A nanobody against a bacterial FKBP-type peptidyl-prolyl isomerase

The starting design was a 115-residue nanobody, modelled against the strands and neighboring loops of a bacterial FKBP-type peptidyl-prolyl cis-trans isomerase. Every structure here was computed, and every effect on binding came from calculation rather than experiment.

Target sequence: MRVRHMSVLLLSCIALASCASHTSRTVSTPSGLSYRIVARGSGPSAKPGDYVTIDETTAFADGRVHFTTKGRQPIRFLLGGRQVIDGLDEGVTCMKVGERRTMVVPPHLSRRSSYPPDLDPRAVLFYDVSVVAIDRAPRS

Starting nanobody: QVQLQESGGGLVQPGGSLRLSCAASGSLEPFWLFGWYRQPPGKQREWVATIYGEELTYYADSVKGRFAISRDNAKNTVYLQMNDLKPEDTAVYYCNARNQQDSSWGQGTQVTVSS

Predicted starting complex, target first:
């Protein structure tokens, strides 16, 4: 992507001084992840090594919900720590608290060691993710 | 909230074409998945097609290559172009719009494929 879209620096965080609603176009990354920013956040961007807390709803192309945090606890994980699928590690990187993205995760970005019965290993997954909190890992 | 109204159904011969429209009251912009579903006579509703954003499209195997989903945000409308129609495509067709908070269904439009 070019200069008209927010430039990707080495940490790949989009500078959102601009038109967040105007940037609702689908972005496709070299990995094959696609996403849209549907609400802006504020404050520092999530980066590998942070603990990030998210709300999510994950669905299949046919509209069936695979998983949702609605009515449950948000999910907290170490960003970049491979505690979630690769597509989610990539897709949450650079998000800010209050930011919401929808994401299209192809099968190669959702590989797992085992699959629940309702999840076809070849399925494309559709995520709707909001960042609730970002916590820096304590130094040791 | 969005209200959806399908149109464009009708009687068509095998091999024919129809275009279904799904008009929305309100902006489709906040919704991230739009779909078409159908309910054949005496059967459960089944998924047909999904569009994410403006151009990422997904289809049930039974319609792949014959049907095309699209959207026009300026008209607040989602379309289903149906080509090479077969008797097994006979159903009530429903559109659906979804975001994190809401899922909305249209009232349906009848498509009948018969010689």
């Amino acid at each position: 992507m070019r200069v008209r879209h927010m430039s990707v620096l080495l940490l790949s965080c989009i500078a959102l001084a601009s038109c967040a609603s105007h940037t609702s176009r689908t972005v496709s990354t070299p990995s094959g992840l696609s996403y849209r920013i549907v609400a802006r956040g504020s404050g520092p961007s999530a980066k590998p090594g942070d603990y990030v807390t998210i709300d999510e709803t994950t669905a299949f192309a046919d509209g069936r919900v695979h998983f949702t945090t609605k009515g449950r606890q948000p999910i907290r994980f170490l960003l970049g720590g491979r505690q979630v699928i690769d597509g989610l590690d990539e897709g949450v990187t650079c998000m800010k608290v209050g930011e919401r993205r929808t994401m299209v995760v192809p099968p190669h970005l959702s590989r797992r060691s085992s699959y629940p019965p309702d999840l076809d290993p070849r399925a494309v997954l559709f995520y709707d993710v909001s960042v609730v909190a970002i916590d820096r890992a304590p130094r040791s | 909230q969005v209200q959806l109204q399908e149109s464009g159904g009708g009687l068509v011969q095998p091999g024919g074409s129809l275009r279904l429209s799904c008009a929305a009251s309100g902006s489709l912009e906040p919704f991230w998945l739009f779909g078409w579903y159908r309910q054949p006579p005496g059967k459960q509703r089944e998924w047909v097609a999904t569009i994410y954003g403006e151009e990422l499209t997904y289809y049930a195997d039974s319609v792949k290559g014959r049907f095309a989903i699209s959207r026009d945000n300026a008209k607040n409308t989602v379309y289903l172009q149906m080509n090479d129609l077969k008797p097994e495509d006979t159903a009530v067709y429903y559109c659906n719009a979804r975001n994190q908070q809401d899922s909305s269904w249209g009232q349906g439009t009848q498509v009948t494929v018969s010689s």

Numbering ran sequentially along each chain, not by an antibody scheme. The binder's Trp32 and Leu33 in CDR1, with Tyr52 and Tyr58 in CDR2, gathered around the target's Phe126. Framework residues Tyr37 and Trp47, along with Thr50 in CDR2, hydrogen-bonded to the target's loop backbone at Ala61 and Asp62. The binder's Glu54 paired with the target's Arg36, and Gln100 in CDR3 rested on the target's Asp128. Each mutant was built on the incumbent, the best design up to that point.

Tyr52Phe was predicted to perform worse than the starting design. The tyrosine had hydrogen-bonded to the target's Thr102 and Arg36 backbone. Phenylalanine kept the packing and added the target's Thr26 and Met103, but without a hydroxyl it lost those bonds, which probably explained the cost.

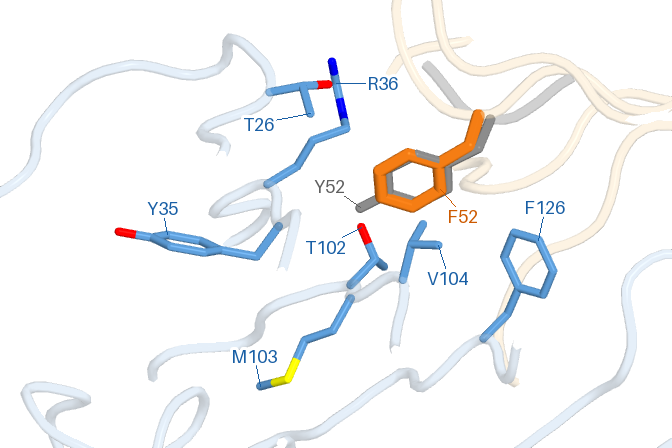
Tyr52Phe, with the old side chain in gray, the new in orange, and target residues including Arg36, Thr102 and Phe126 in blue. Only one of the repeated predictions is pictured each time, with dashes for its possible hydrogen bonds; only those that persist from model to model count as bonds in the text.

Gln101Ala, in CDR3, came out far stronger than the incumbent in the prediction. Glutamine had only grazed the target's Lys70, whereas alanine packed against it. The binder's Asp102 gained a salt bridge to that lysine and Asn99 a hydrogen bond to the target's Arg100, although Gln100 lost its packing. The smaller side chain apparently let the loop settle, and this mutant became the incumbent.

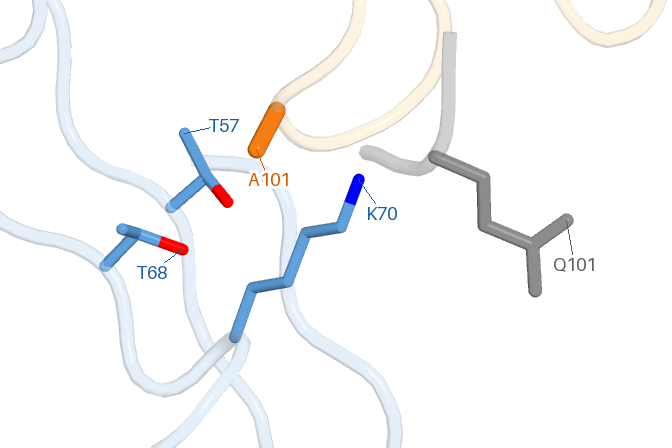
Gln101Ala near the target's Thr57, Thr68 and Lys70, with the old binder laid onto the new pose.

Together, Leu56Ser, Tyr58Phe and Ala101Glu greatly weakened the predicted interaction. Ser56 gave up light CDR2 contacts, Phe58 packed as tyrosine had, and Glu101 traded packing on the target's Lys70 for a backbone hydrogen bond. The binder's Trp32, Arg98 and Asn99 lost hydrogen bonds. Renewed bulk at 101 was a plausible cause, but was not isolated.

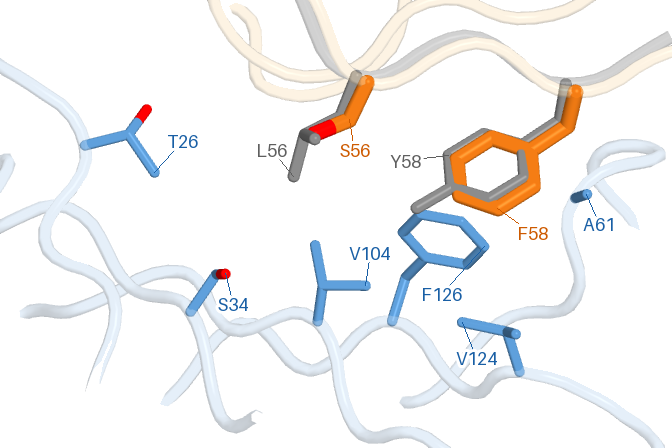
Tyr58Phe and Leu56Ser beside the target's Ala61, Val104, Val124 and Phe126.

With Phe31Tyr, Tyr52Phe and Gln100Gly, the model suggested a tighter binder, and all three were carried forward. Position 31 in CDR1 made no steady contact either way. Phe52 again lost its hydrogen bonds, and the binder's Glu54 lost its salt bridge. Gly100 kept a backbone bond to the target's Asp128, while Ala101 gained one to the target's Thr57. Since Tyr52Phe had hurt alone, glycine's flexibility may have compensated, though no mutant tested that separately.

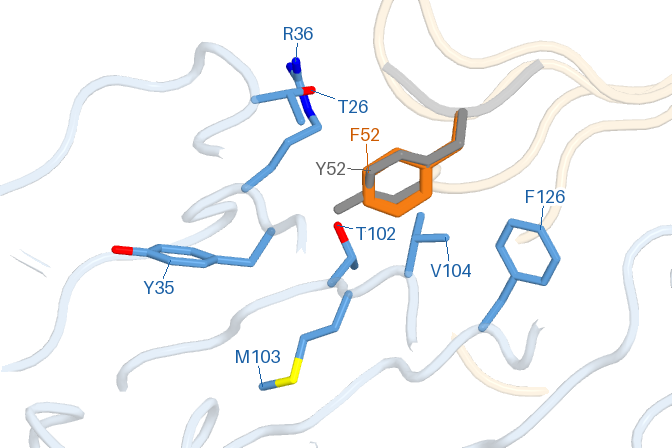
Tyr52Phe among the target's Arg36, Thr102, Met103, Val104 and Phe126.

Pro30Asp, in CDR1, was predicted to perform on par with the incumbent and was not kept. Aspartate preserved the backbone hydrogen bond to the target's Arg100 and added a salt bridge, perhaps worth little because water competes for exposed charges.

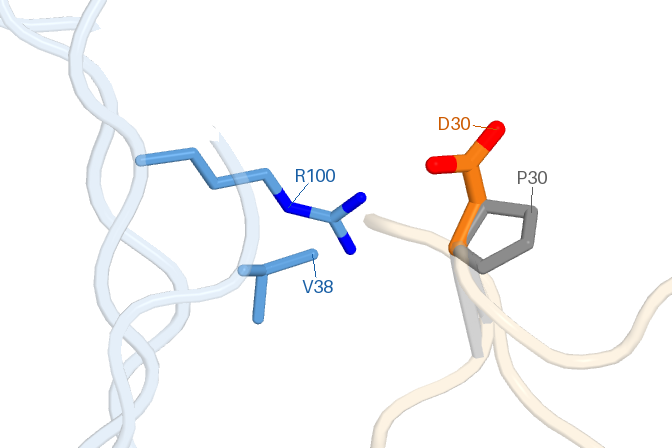
Pro30Asp beside the target's Val38 and Arg100.

Leu33Tyr was computed to be far weaker than the incumbent. Like leucine, tyrosine packed on the target's Phe126, and it added hydrogen bonds to the target backbone at Ala61 and Gly63. But the binder's Pro30, Trp32 and Phe52 all lost contacts, suggesting that the larger ring displaced its neighbors.

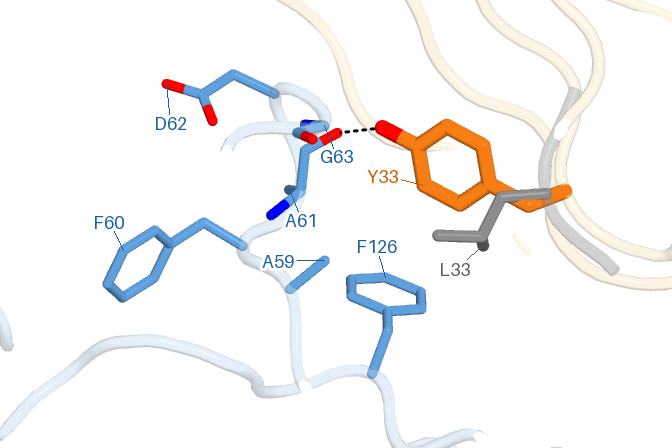
Leu33Tyr near the target's Ala61, Gly63 and Phe126.

The thing to know about Thr50Val was that it weakened the predicted interaction. Valine, similar in shape but lacking a hydroxyl, merely packed on the target's Ala61 where threonine had bonded to the backbone. The binder's Tyr37 also lost its bond to the target's Asp62, so a small polar network seemed to be at stake.

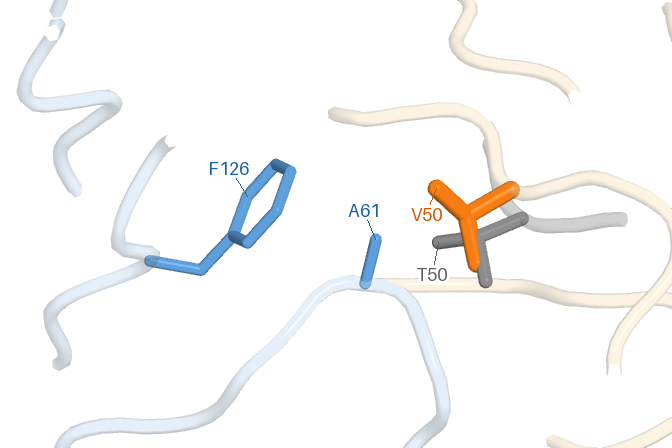
Thr50Val beside the target's Ala61 and Phe126.

Pro30Leu gave a binder expected to match the incumbent, which stayed in place. The backbone bond to the target's Arg100 survived again, suggesting that the side chain mattered little here.

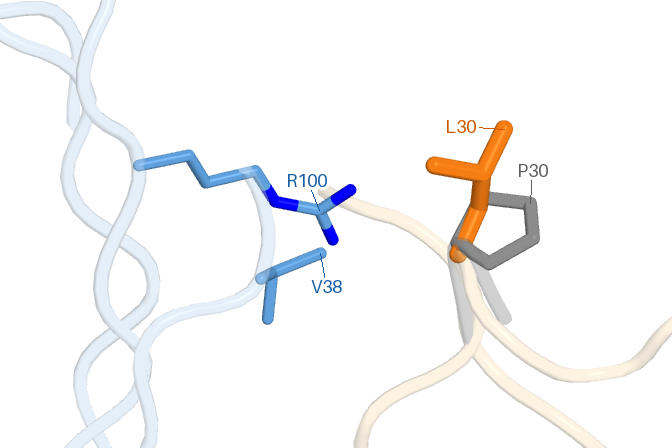
Pro30Leu beside the target's Val38 and Arg100.

Gly100Leu performed far worse than the incumbent in the model. Leucine packed on the target's Thr57, Ala59 and Asp128 but lost the backbone bond to Asp128, and the binder's Pro30 and Arg98 lost hydrogen bonds too. Glutamine and glycine had both allowed that backbone bond, so the branched side chain probably forced the loop out of position.

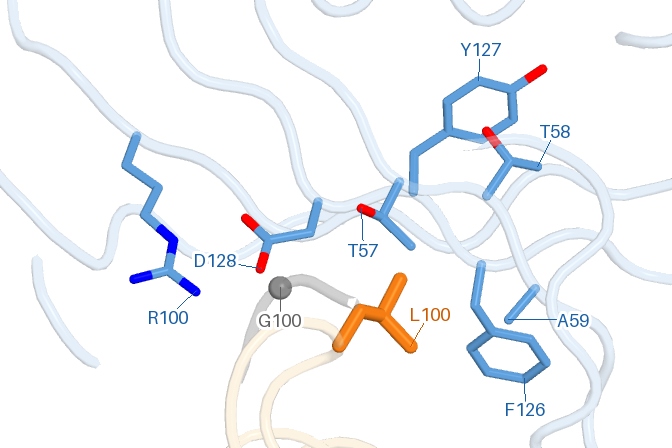
Gly100Leu against the target's Thr57, Ala59 and Asp128.

Arg98Asn, in CDR3, was predicted to be far weaker than the incumbent. Arginine had reached the backbone of the target's Gly63. The mutant could not be placed on the target with confidence, so there were no reliable contacts to explain the loss.

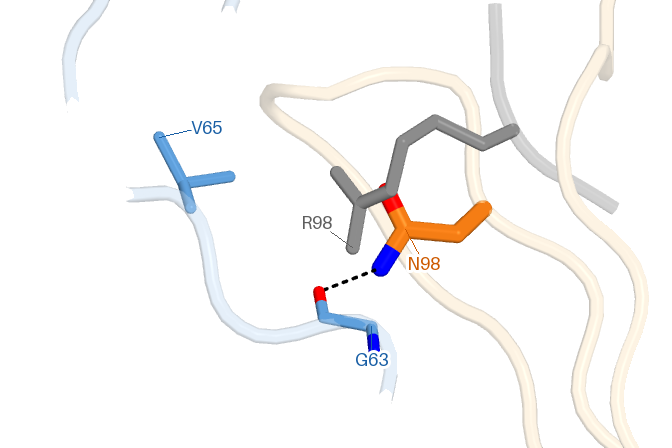
Arg98Asn near the target's Gly63 and Val65.

Trp32Met, Arg98Leu and Asn99Arg together strengthened the predicted interaction and made the new incumbent. Met32 kept tryptophan's packing on the target's Thr102, Phe126, Tyr127 and Asp128, without its hydrogen bond. Leu98 only brushed the target, and Arg99 replaced a hydrogen bond with packing on the target's Arg100, despite their like charges. The binder's Glu29 gained a salt bridge and backbone bond to the target's Arg36. That may have outweighed the losses, but no single substitution could be credited.

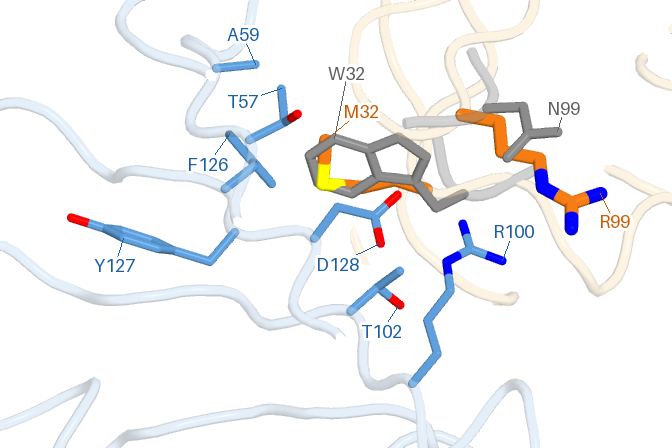
Trp32Met and Asn99Arg near the target's Arg100, Thr102, Phe126 and Asp128.

With Leu98Thr, Arg99Tyr and Asp102Asn, the binder was expected to be far looser. Tyr99 still packed on the target's Arg100, but Thr98 and Asn102 made no steady contact. Losing the charge that paired with the target's Lys70 may have contributed, as may the shorter side chain at 98.

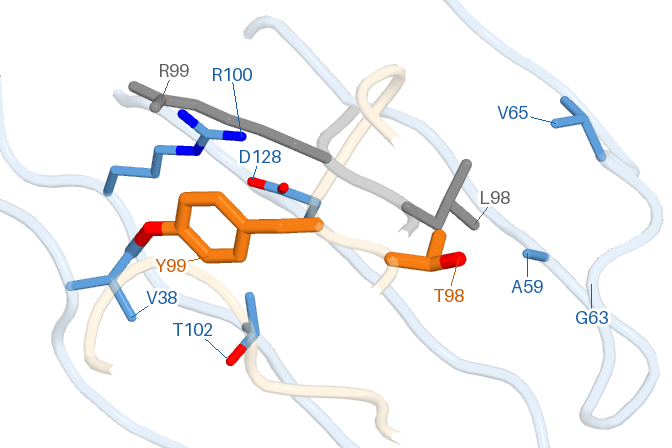
Arg99Tyr and Leu98Thr near the target's Gly63, Val65 and Arg100.

The mutant combining Glu29Asp, Phe52Trp and Leu98Gln was predicted to perform on par with the incumbent and was set aside. Asp29 kept both links to the target's Arg36. Trp52 spread onto the target's Thr26, Ser34 and Tyr35 and hydrogen-bonded to its Thr102, while Gln98 bonded to the target's Gly63 backbone. The binder's Tyr37 lost packing, and the added contacts brought no net gain.

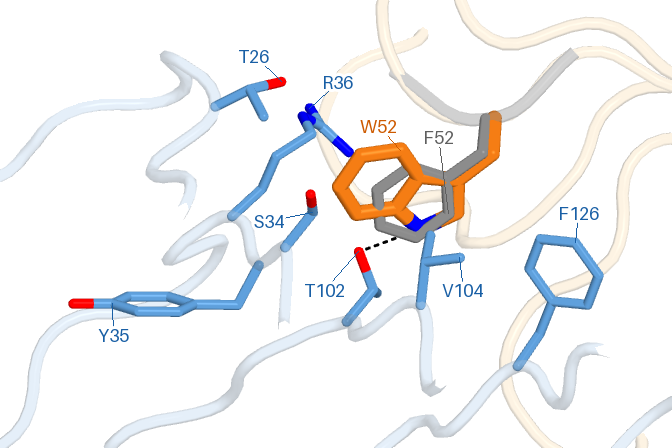
Phe52Trp among the target's Ser34, Tyr35, Arg36, Thr102 and Phe126.

Asp102Glu and the incumbent were computed to be about equivalent, so aspartate stayed. Glutamate only skimmed the target's Lys70, implying that the salt bridge itself was dispensable, though a nearby negative charge might still have helped.

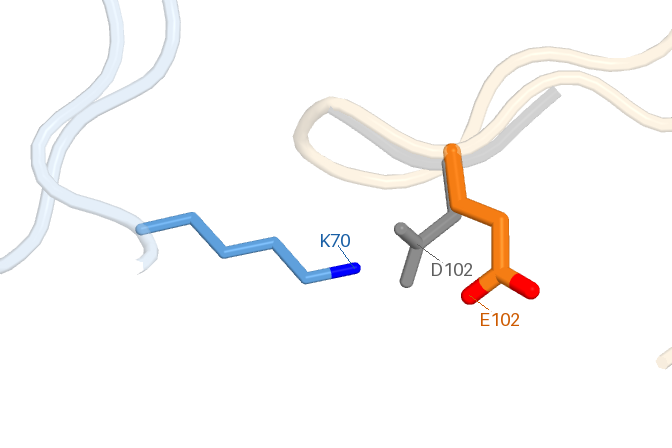
Asp102Glu beside the target's Lys70.

Thr50His, Phe52Trp and Leu98Val sharply weakened the predicted interaction. His50 kept the bond to the target's Ala61 and pressed on its Asp62, Trp52 spread as before, and Val98 lost touch. The binder's Glu29, Tyr37 and Trp47 each lost a contact. Since Trp52 had been tolerated earlier, suspicion fell on crowding at 50 or shortening at 98.

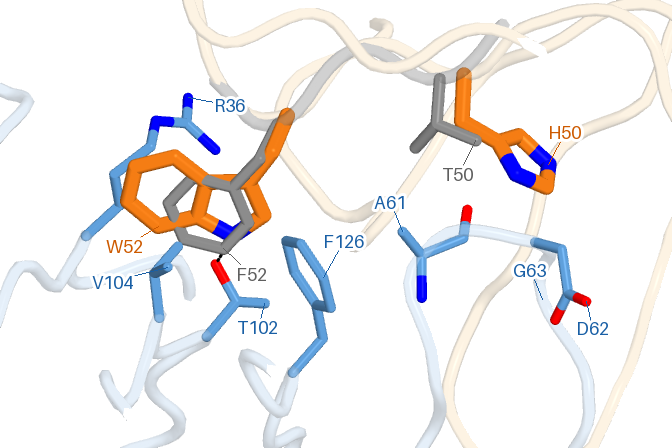
Phe52Trp and Thr50His near the target's Arg36, Ala61, Asp62 and Phe126.

Met32Leu, Leu98Gly and Ala101Ser gave a binder predicted to be far looser. The incumbent had packed Met32 around the target's Phe126 and Ala101 on its Thr68, but the mutant had no trustworthy binding pose, leaving the cause unresolved.

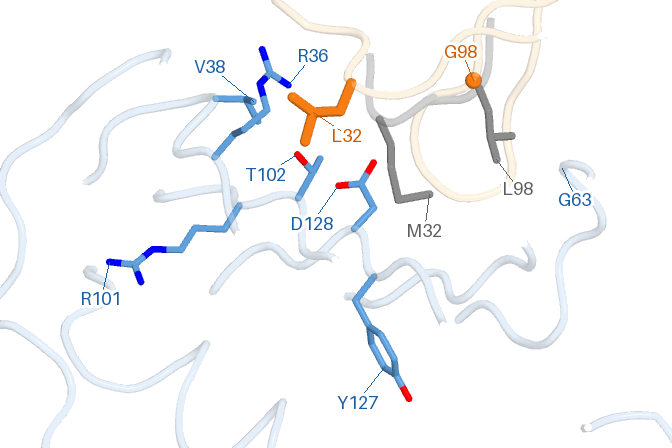
Met32Leu and Leu98Gly near the target's Gly63, Thr102 and Asp128, with the mutant laid onto the earlier design's pose.

Glu29Gln, Pro30Asp and Tyr58Lys together performed worse than the incumbent in the prediction. Neutral Gln29 lost both links to the target's Arg36, and Lys58 no longer packed on the target's Phe126, while Asp30 kept its backbone bond. The binder's Tyr37 and Trp47 also lost contacts. Pro30Asp had been harmless alone, making the lost charge or lost ring the likelier cause.

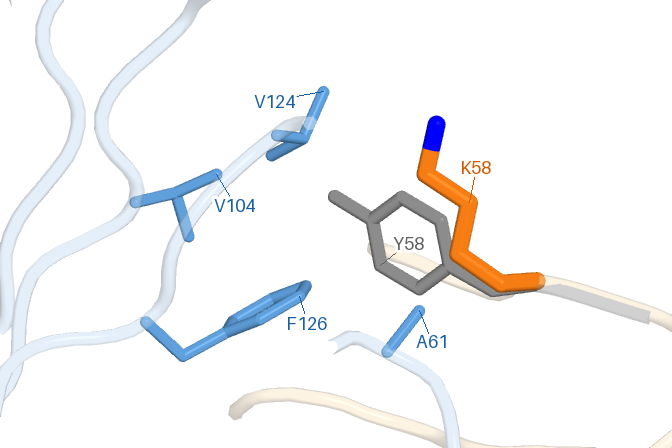
Tyr58Lys near the target's Ala61, Val124 and Phe126.

The best design overall therefore carried Phe31Tyr, Trp32Met, Tyr52Phe, Arg98Leu, Asn99Arg, Gln100Gly and Gln101Ala. Its interface was modelled with confidence, and it was predicted to bind far better than the start.

Final nanobody: QVQLQESGGGLVQPGGSLRLSCAASGSLEPYMLFGWYRQPPGKQREWVATIFGEELTYYADSVKGRFAISRDNAKNTVYLQMNDLKPEDTAVYYCNALRGADSSWGQGTQVTVSS

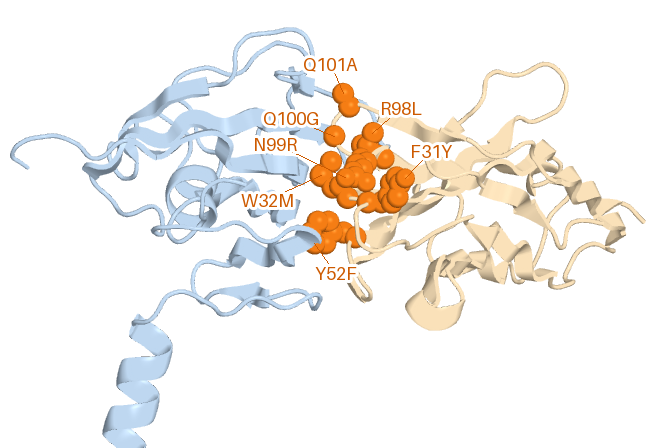
The final complex, with the target in pale blue, the binder in pale orange, and side chains that differ from the start as orange spheres.

For this target, the predictions favored a hydrophobic cluster around its Phe126: methionine or tryptophan at binder position 32, leucine at 33, and aromatic rings at 52 and 58. They favored a small hydroxyl-bearing residue at 50, beside Tyr37 and Trp47, to hold the target's Ala61 and Asp62 backbone. In CDR3 they favored alanine at 101 and, less certainly, glycine at 100, whose backbones bonded to the target's Thr57 and Asp128.

Evidence from combined substitutions also leaned toward acidic residues at binder positions 29 and 102, facing the target's Arg36 and Lys70, and toward arginine, leucine or glutamine over smaller residues at 98. Binder position 30 was permissive. The predictions argued against tyrosine at 33, valine at 50, leucine at 100, asparagine at 98, and removing the hydroxyl at 52 on its own. Above all, they disfavored bulk that gained local contacts at the expense of its neighbors' hold on the target.